Replacing residues in a minibinder for a Pseudomonas aeruginosa CoA-binding protein

The target is a CoA-binding protein from Pseudomonas aeruginosa, possibly just one domain of it.

Target sequence: MSANHSQQLIDAPRFASLTPLIEPRSVAVIGASSDPTRIGGRPIAYMLRHGYAGQILPVNPNRAEIQGLPAFASVAELPQAPDVAIVAVPAPQVLETVRALGRQGARSAIVFSSGFSEVGEAGAAMQDAVVAAAREYGMRLLGPSAL

Starting binder, the first template: MKEFLEEAKEAFKGLSEEDRKRAYTGIYLIKEIVSEFEGVKEVIVSQNEDGRYVLTVIFEDGTEEYTF

Backbone model:
């Protein structure tokens, strides 16, 4: 087996560009909230307020509707890979969320969840696992906790 | 943080001036990402006279501006 060969061939070109972040055609919000002041609600409220022309895809297992938009129960139920995924779930749920987004083909994910570094070595290990999972799927992670 | 913002500015160079002025969602996402960095007190989004977005990043001891 050759880890160097696989890593070099898969990862390098995909991490060169922030273009999907700049003009996304769709934005998924994982951990979406009806409260526009929360991290899972602010992006939705902002996009609605400014007339965002793309698709807003809220994901929340407990709500059928978020801020007037139909919500999906899970990442697996998204109709297609989003251009950008906002990960607003608690830190313990971030790893599986990133893996689910990778399986759906999402190209980039913004991680707003706090607490990785703040919970000491357990949080740092969790952050490392999230970064590794994103690299496995060729997904660009964005945010201070995720680099 | 500065490396991320320089990369974002570089990505904006690939857009036409019309597209830059309409990239409000991308600028918002960049603003939210930057707001999460340690030491950042506030990030203000504005547009200059040319219609380009400006992020004003406020720290406890200073301010930096980034034009997109």
């Amino acid at each position: 087996m050759s880890a160097n060969h696989s890593q070099q061939l898969i990862d390098a070109p995909r991490f060169a560009s922030l273009t999907p972040l700049i003009e996304p055609r769709s934005v998924a919000v994982i951990g979406a909230s009806s409260d526009p002041t929360r991290i899972g609600g602010r992006p939705i409220a902002y996009m609605l307020r400014h007339g965002y022309a793309g698709q807003i895809l809220p994901v929340n297992p407990n709500r059928a509707e978020i801020q007037g938009l139909p919500a999906f129960a899970s990442v697996a139920e998204l109709p297609q890979a989003p251009d950008v995924a906002i990960v607003a779930v608690p830190a313990p749920q971030v790893l599986e969320t990133v893996r689910a987004l990778g399986r759906q083909g999402a190209r980039s994910a913004i991680v707003f969840s706090s607490g990785f570094s703040e919970v000491g070595e357990a949080g740092a290990a969790m952050q490392d696992a999230v970064v590794a999972a994103a690299r496995e799927y060729g997904m660009r992670l964005l945010g201070p906790s995720a680099l | 943080m500065k490396e991320f913002l320089e990369e974002a500015k570089e990505a904006f160079k690939g857009l036409s001036e019309e597209d830059r002025k309409r990239a409000y969602t991308g600028i918002y996402l960049i603003k939210e990402i930057v707001s999460e960095f340690e030491g950042v007190k506030e990030v203000i989004v504005s547009q200059n006279e040319d219609g380009r977005y400006v992020l004003t990043v406020i720290f406890e001891d200073g301010t930096e501006e980034y034009t997109f």

Every structure and every verdict on binding here is computed, not measured.

Evaluate phenylalanine in place of the binder's Tyr28, a helix residue lying against the target's Pro43 and Tyr46: better binder, worse binder, or equivalent?

Prediction: Roughly equivalent. Phenylalanine keeps both neighbors and also reaches the target's Arg42, suggesting that the ring matters more than the hydroxyl. The template keeps Tyr28.

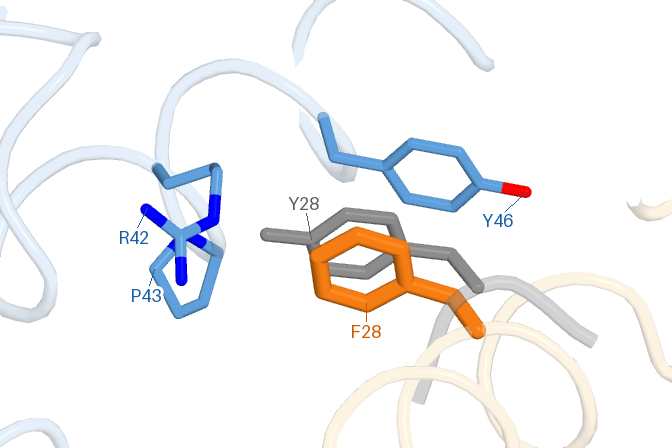
Phenylalanine (orange) in place of the binder's Tyr28 (gray), with the target's Arg42, Pro43 and Tyr46 (blue). Each close-up shows one of several predicted models, with close polar atoms joined by dashes; the text follows the consensus of the predictions, so the two can differ.

Suppose the binder had valine in place of Glu7 and phenylalanine in place of Tyr24. Glu7 touches the target's Leu18 and forms a salt bridge with Arg140; Tyr24 meets the target's His50 and makes a backbone hydrogen bond with Tyr46. Would it become a poorer binder?

Prediction: Yes, a poorer one, with no reliable bound structure. Valine cannot form a salt bridge, which may matter, but either replacement could be responsible.

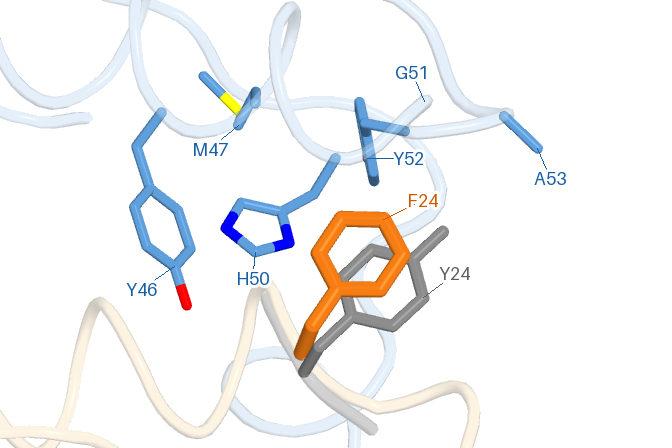
Phenylalanine in place of Tyr24, near the target's Tyr46, His50 and Tyr52.

Would you expect glutamine in place of Glu36, with tyrosine in place of Phe37, to help engagement? Both existing residues sit where the binder's third helix gives way to a loop, touching the target's Pro144.

Prediction: Yes, it should help. Both keep that contact, while Gln36 adds the target's Phe112 and Tyr37 adds Gly143. A neutral amide may suit this largely nonpolar patch better than a charge, though the credit cannot be divided. This mutant becomes the template.

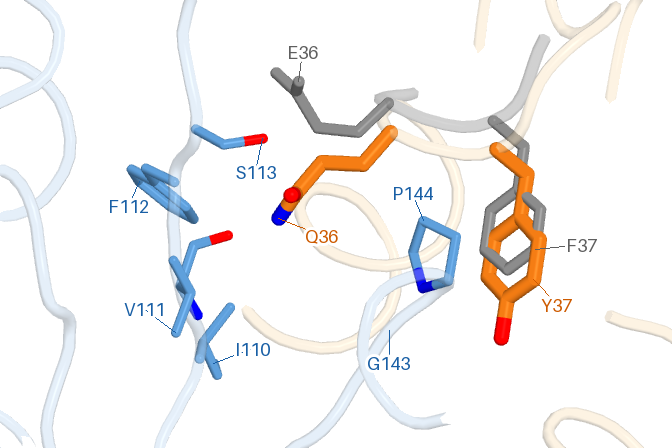
Glutamine and tyrosine in place of Glu36 and Phe37, beside the target's Phe112, Gly143 and Pro144.

Evaluate glutamine in place of Leu15, a binder loop residue resting on the target's Ile22 and Glu23: better, worse, or equivalent?

Prediction: A worse binder. Glutamine only grazes those residues, and its polar amide is probably a poor cover for the hydrophobic Ile22. Leu15 stays.

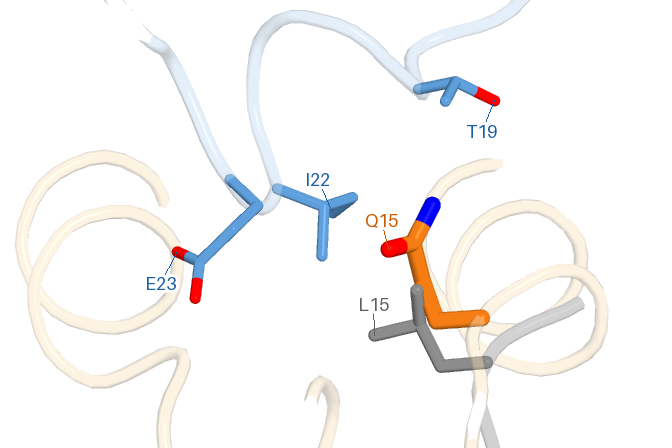
Glutamine in place of Leu15, near the target's Ile22 and Glu23.

Suppose leucine stood in place of the binder's Tyr24, which lies against the target's Tyr46 and His50. Would binding be poorer?

Prediction: Yes, poorer. Leucine keeps His50 but loses Tyr46, and the binder's Asp19 now touches the target's like-charged Glu23. A purely hydrocarbon side chain may be ill suited beside these partly polar rings, although the contacts do not settle the cause.

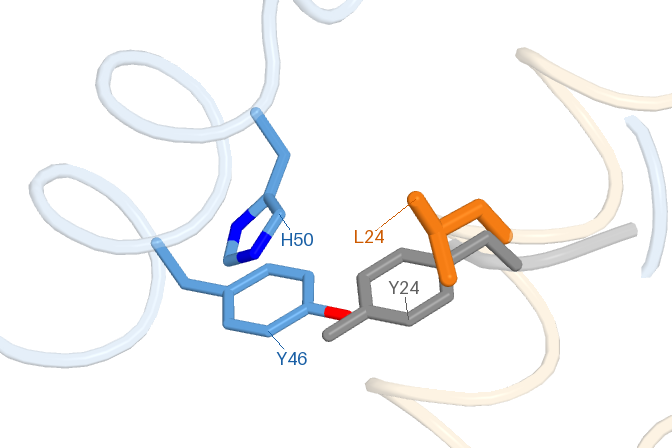
Leucine in place of Tyr24, with the target's Tyr46 and His50.

Would you expect phenylalanine in place of Tyr24, with methionine in place of Gly26, to help the binder engage? Tyr24 contacts the target's Tyr46 and His50, while Gly26, in the same helix, just brushes the target's Leu21 and Ile22.

Prediction: No, it should hinder engagement greatly, and no trustworthy complex emerges. There may be no room for methionine where glycine sits, but Phe24 has now appeared in two unfavorable pairs and could share the blame.

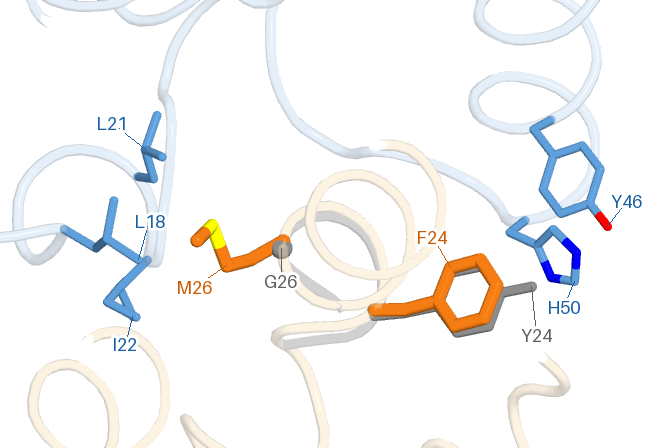
Phenylalanine and methionine in place of Tyr24 and Gly26, near the target's Leu21, Ile22, Tyr46 and His50.

Evaluate aspartate in place of Glu7, with serine in place of Leu29. The binder's Glu7 touches the target's Phe15 and Leu18 and pairs with Arg140, and its Leu29 nestles against the target's Leu21 and Ile110. Better, worse, or equivalent?

Prediction: Much worse, with the binder's placement left uncertain. Serine would leave a hydrophobic patch uncovered, and the shorter aspartate might not reach Arg140. Their effects cannot be separated.

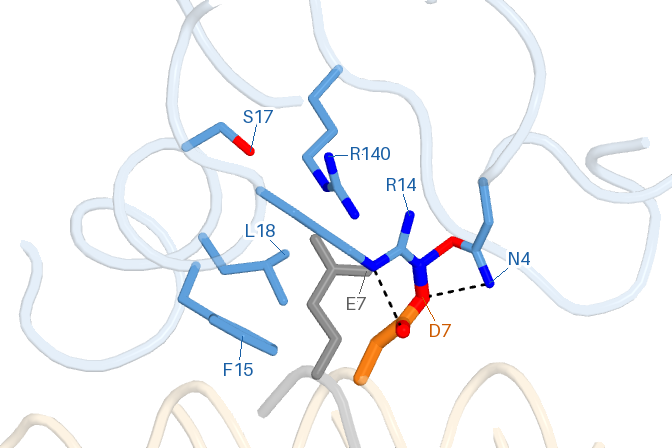
Aspartate in place of Glu7, near the target's Phe15, Leu18 and Arg140.

Suppose the binder carried tryptophan in place of Ala23 and valine in place of Ile33. Ala23, in a loop, skims the target's Ile22; Ile33 sits against the target's Leu21, Ile110 and Leu142. Would it bind more poorly?

Prediction: Yes, more poorly. Valine loses Leu21, and tryptophan still only skims Ile22, although the binder's Ile30 now reaches that residue. Added bulk without added contact may be the cost, but this pair alone cannot show it.

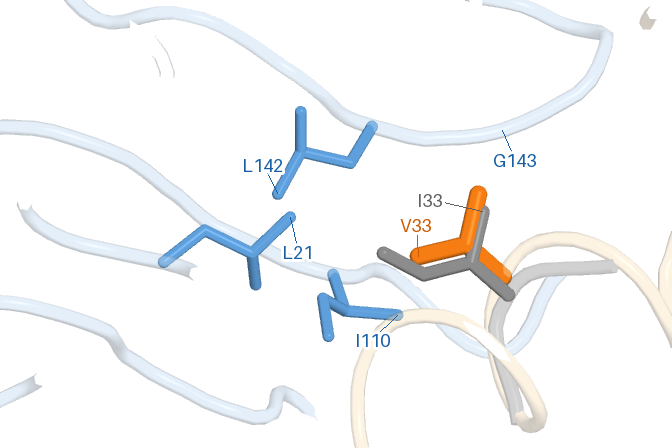
Valine in place of Ile33, with the target's Leu21, Ile110 and Leu142.

Would you expect isoleucine in place of Thr25, with arginine in place of Gly26, to help? The binder's Thr25 fits against the target's Pro24, Met47 and Tyr52, and its Gly26 lightly touches the target's Leu21 and Ile22.

Prediction: No, it should hinder engagement severely, leaving no dependable bound structure. Both replacements add bulk where the helix approaches the target, so crowding is plausible. Neither is tested alone.

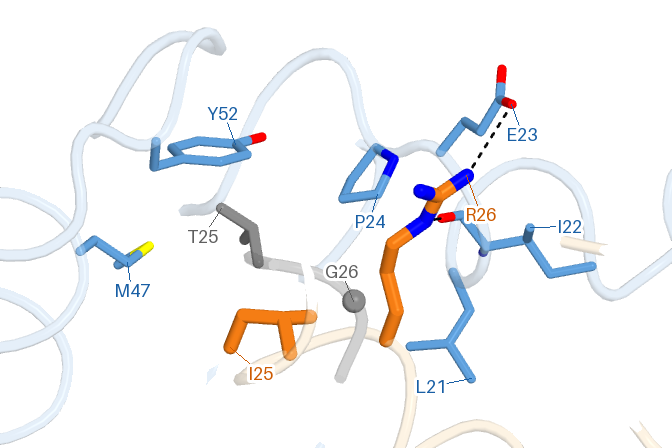
Isoleucine and arginine in place of Thr25 and Gly26, near the target's Leu21, Ile22, Pro24, Met47 and Tyr52.

Evaluate aspartate in place of the binder's Glu32, which forms a salt bridge with the target's Arg42 and touches Phe112: better, worse, or equivalent?

Prediction: Worse. Aspartate keeps Phe112 but loses the bridge. The binder's Tyr28 also slips off the target's Pro43, while its Lys31 gains a hydrogen bond to the target's Tyr46. The likely problem is a charge left without a partner beside nonpolar surface.

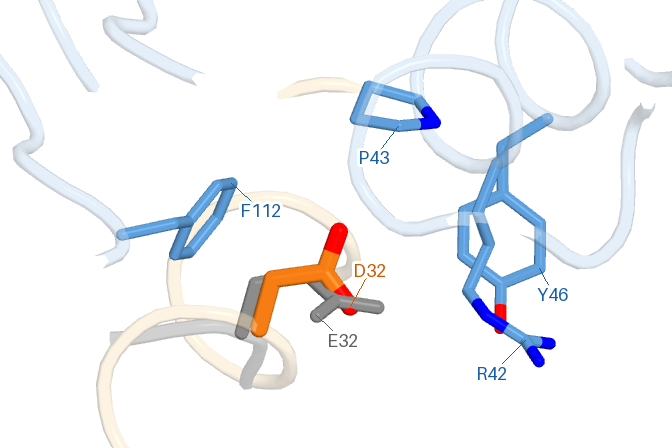
Aspartate in place of Glu32, with the target's Arg42, Pro43, Tyr46 and Phe112.

Suppose lysine were present in place of Tyr24, and leucine in place of Ser35. The binder's Tyr24 contacts the target's Tyr46 and His50, whereas its Ser35 has no lasting target contact. Would this be a poorer binder?

Prediction: No, a better one. Lys24 keeps only His50, and Leu35 makes no consistent contact, so the contacts do not explain the gain. Lysine's polar tip might suit this site, or leucine might steady the helix. Both enter the template.

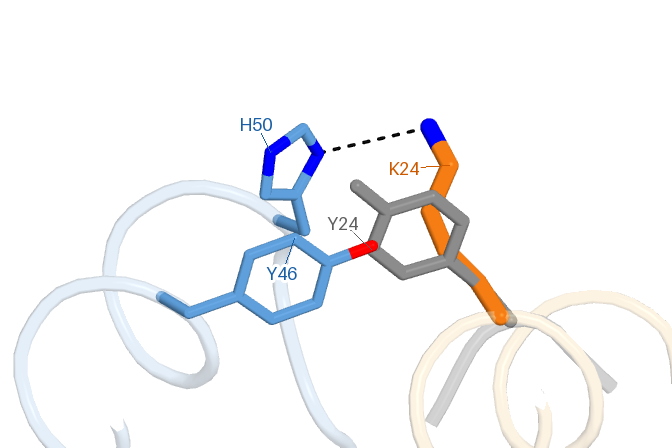
Lysine in place of Tyr24, with the target's Tyr46 and His50.

Would you expect valine in place of the binder's Ile33, this time alone, to help engagement? Ile33 contacts the target's Leu21, Ile110 and Leu142.

Prediction: No, engagement seems about the same. Valine loses Leu21, perhaps offset as the binder's Ile30 meets the target's Ile22 and its Gln36 hydrogen-bonds to the target's Ser113, backbone included. This points toward Trp23 as the earlier liability, though the template has since changed. Ile33 stays.

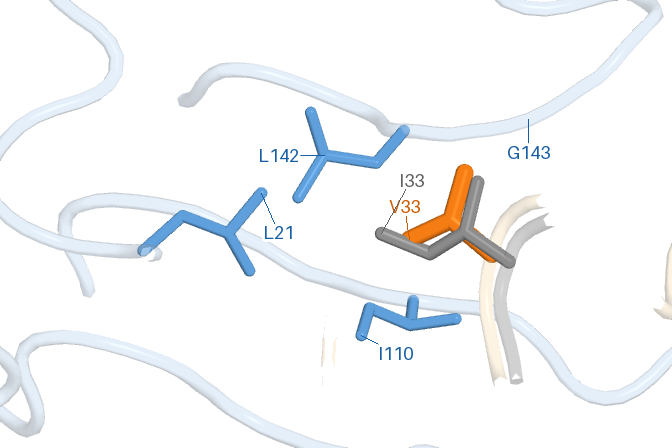
Valine in place of Ile33, beside the target's Leu21, Ile110 and Leu142.

Evaluate threonine in place of Lys24, with valine in place of Gln36. The binder's Lys24 touches the target's His50, and its Gln36 touches the target's Phe112 and Pro144. Better, worse, or equivalent?

Prediction: Far worse. Both positions keep their neighbors, while the binder's Tyr28 leaves the target's Pro43 and picks up His50. That modest shift hardly explains so large a drop. Both new residues branch close to the backbone and may strain the helix.

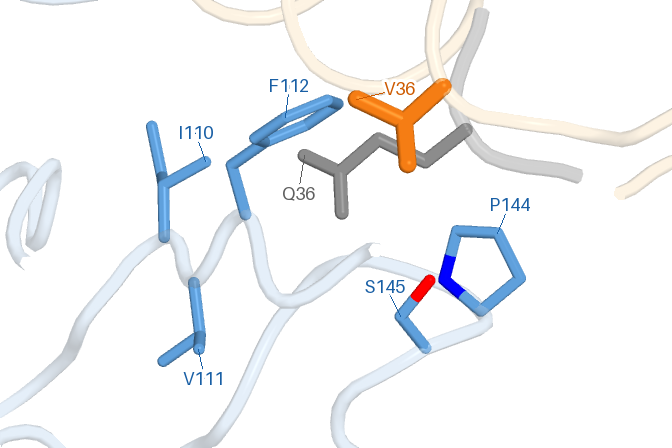
Valine in place of Gln36, near the target's Phe112 and Pro144.

Suppose the binder had serine in place of Ala11 and aspartate in place of Tyr28. Ala11 touches the target's Leu18 and Ile22, and Tyr28 covers the target's Pro43 and Tyr46. Would binding be poorer?

Prediction: Yes, far poorer. Serine keeps only Ile22, and aspartate merely grazes the target's Tyr46 and His50. The binder's Glu32 gains Tyr46, but its Leu15 comes away from the target's Ile22 and Glu23, and its Ile33 from Leu21. Polar groups at two hydrophobic contacts probably loosen the whole interface, in unknown shares.

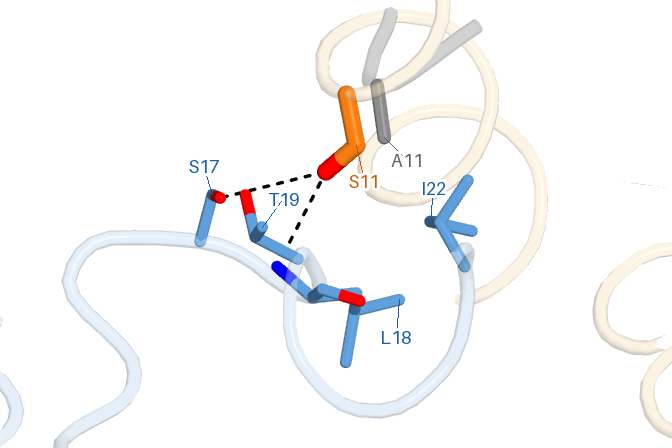
Serine in place of Ala11, near the target's Leu18 and Ile22.

Would you expect serine in place of Lys21, with phenylalanine in place of Leu29, to help? The binder's Lys21 makes no persistent target contact, while its Leu29 sits against the target's Leu21, Val84 and Ile110.

Prediction: No, it should hinder engagement. Phenylalanine keeps those neighbors and adds the target's Val27 and Ile86, yet the binder's Tyr37 loses the target's Gly143. The ring may be too large to seat the helix well, or Ser21, also out of steady contact, may weaken the binder's fold.

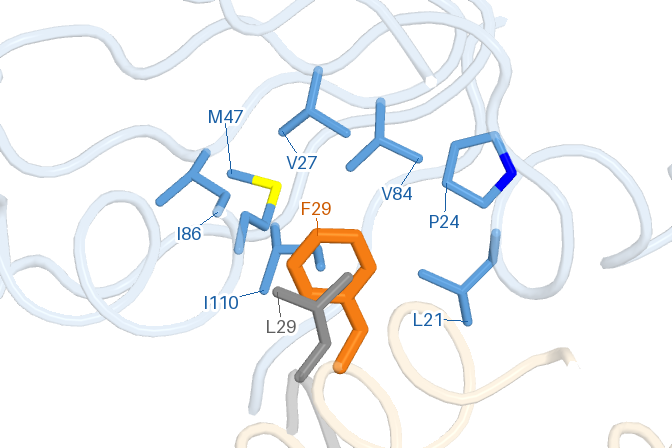
Phenylalanine in place of Leu29, among the target's Leu21, Val27, Val84, Ile86 and Ile110.

Evaluate leucine in place of the binder's Glu32, which pairs with the target's Arg42 and touches Phe112: better, worse, or equivalent?

Prediction: A better binder. Leucine gives up both contacts and only brushes the target's Pro43 and Ile86, so new packing explains little. Read alongside aspartate, this suggests that an acid is costly in these nonpolar surroundings and that glutamate's salt bridge only partly repays the cost. This mutant becomes the template.

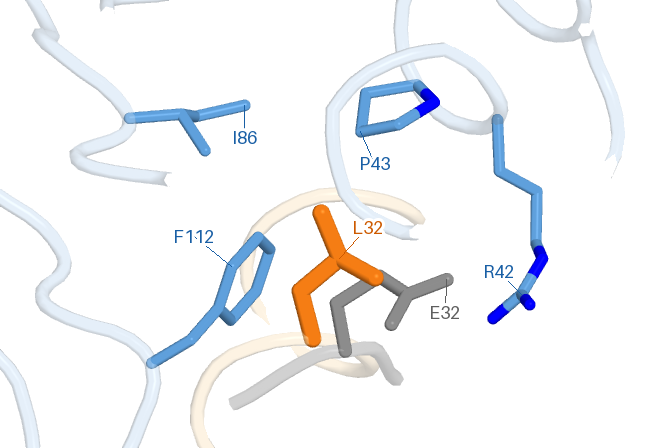
Leucine in place of Glu32, with the target's Arg42, Pro43, Ile86 and Phe112.

That template is the best design overall, carrying Lys24, Leu32, Leu35, Gln36 and Tyr37. It is predicted to bind far better than the starting binder, with a confidently modelled interface.

Final sequence: MKEFLEEAKEAFKGLSEEDRKRAKTGIYLIKLIVLQYEGVKEVIVSQNEDGRYVLTVIFEDGTEEYTF

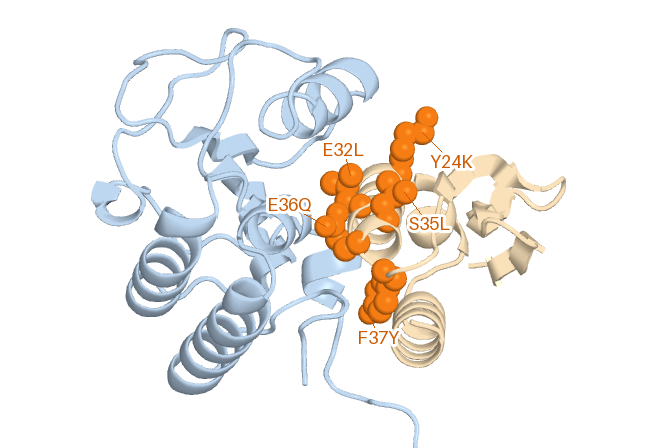
The final complex, with the target pale blue, the binder pale orange and the side chains that differ from the start as orange spheres.

What does this target want from a binder? The predictions favor hydrophobic cover for its Leu18, Leu21 and Ile22, supplied by the binder's Phe4, Ala11, Phe12 and Leu15, and medium aliphatic side chains at binder positions 29 and 33 against the target's Ile110 and its neighbors. They favor an aromatic ring at 28, over the target's Pro43 and Tyr46, and leucine rather than an acid at 32.

On evidence from paired replacements, the predictions also favor keeping Thr25 and Gly26 small and keeping Glu7 opposite the target's Arg140. Lys24, introduced with Leu35, touches the target's Tyr46 and hydrogen-bonds to His50 in the final model. The binder's Gln36 and Tyr37 cover the target's Pro144, with the glutamine hydrogen-bonding to Ser113.

The predictions discourage polar side chains at the hydrophobic contacts, leucine at 24, aspartate at 32 and, less certainly, extra bulk at 23, 25, 26 or 29. Neither a longer list of neighbors nor a salt bridge guarantees better predicted binding.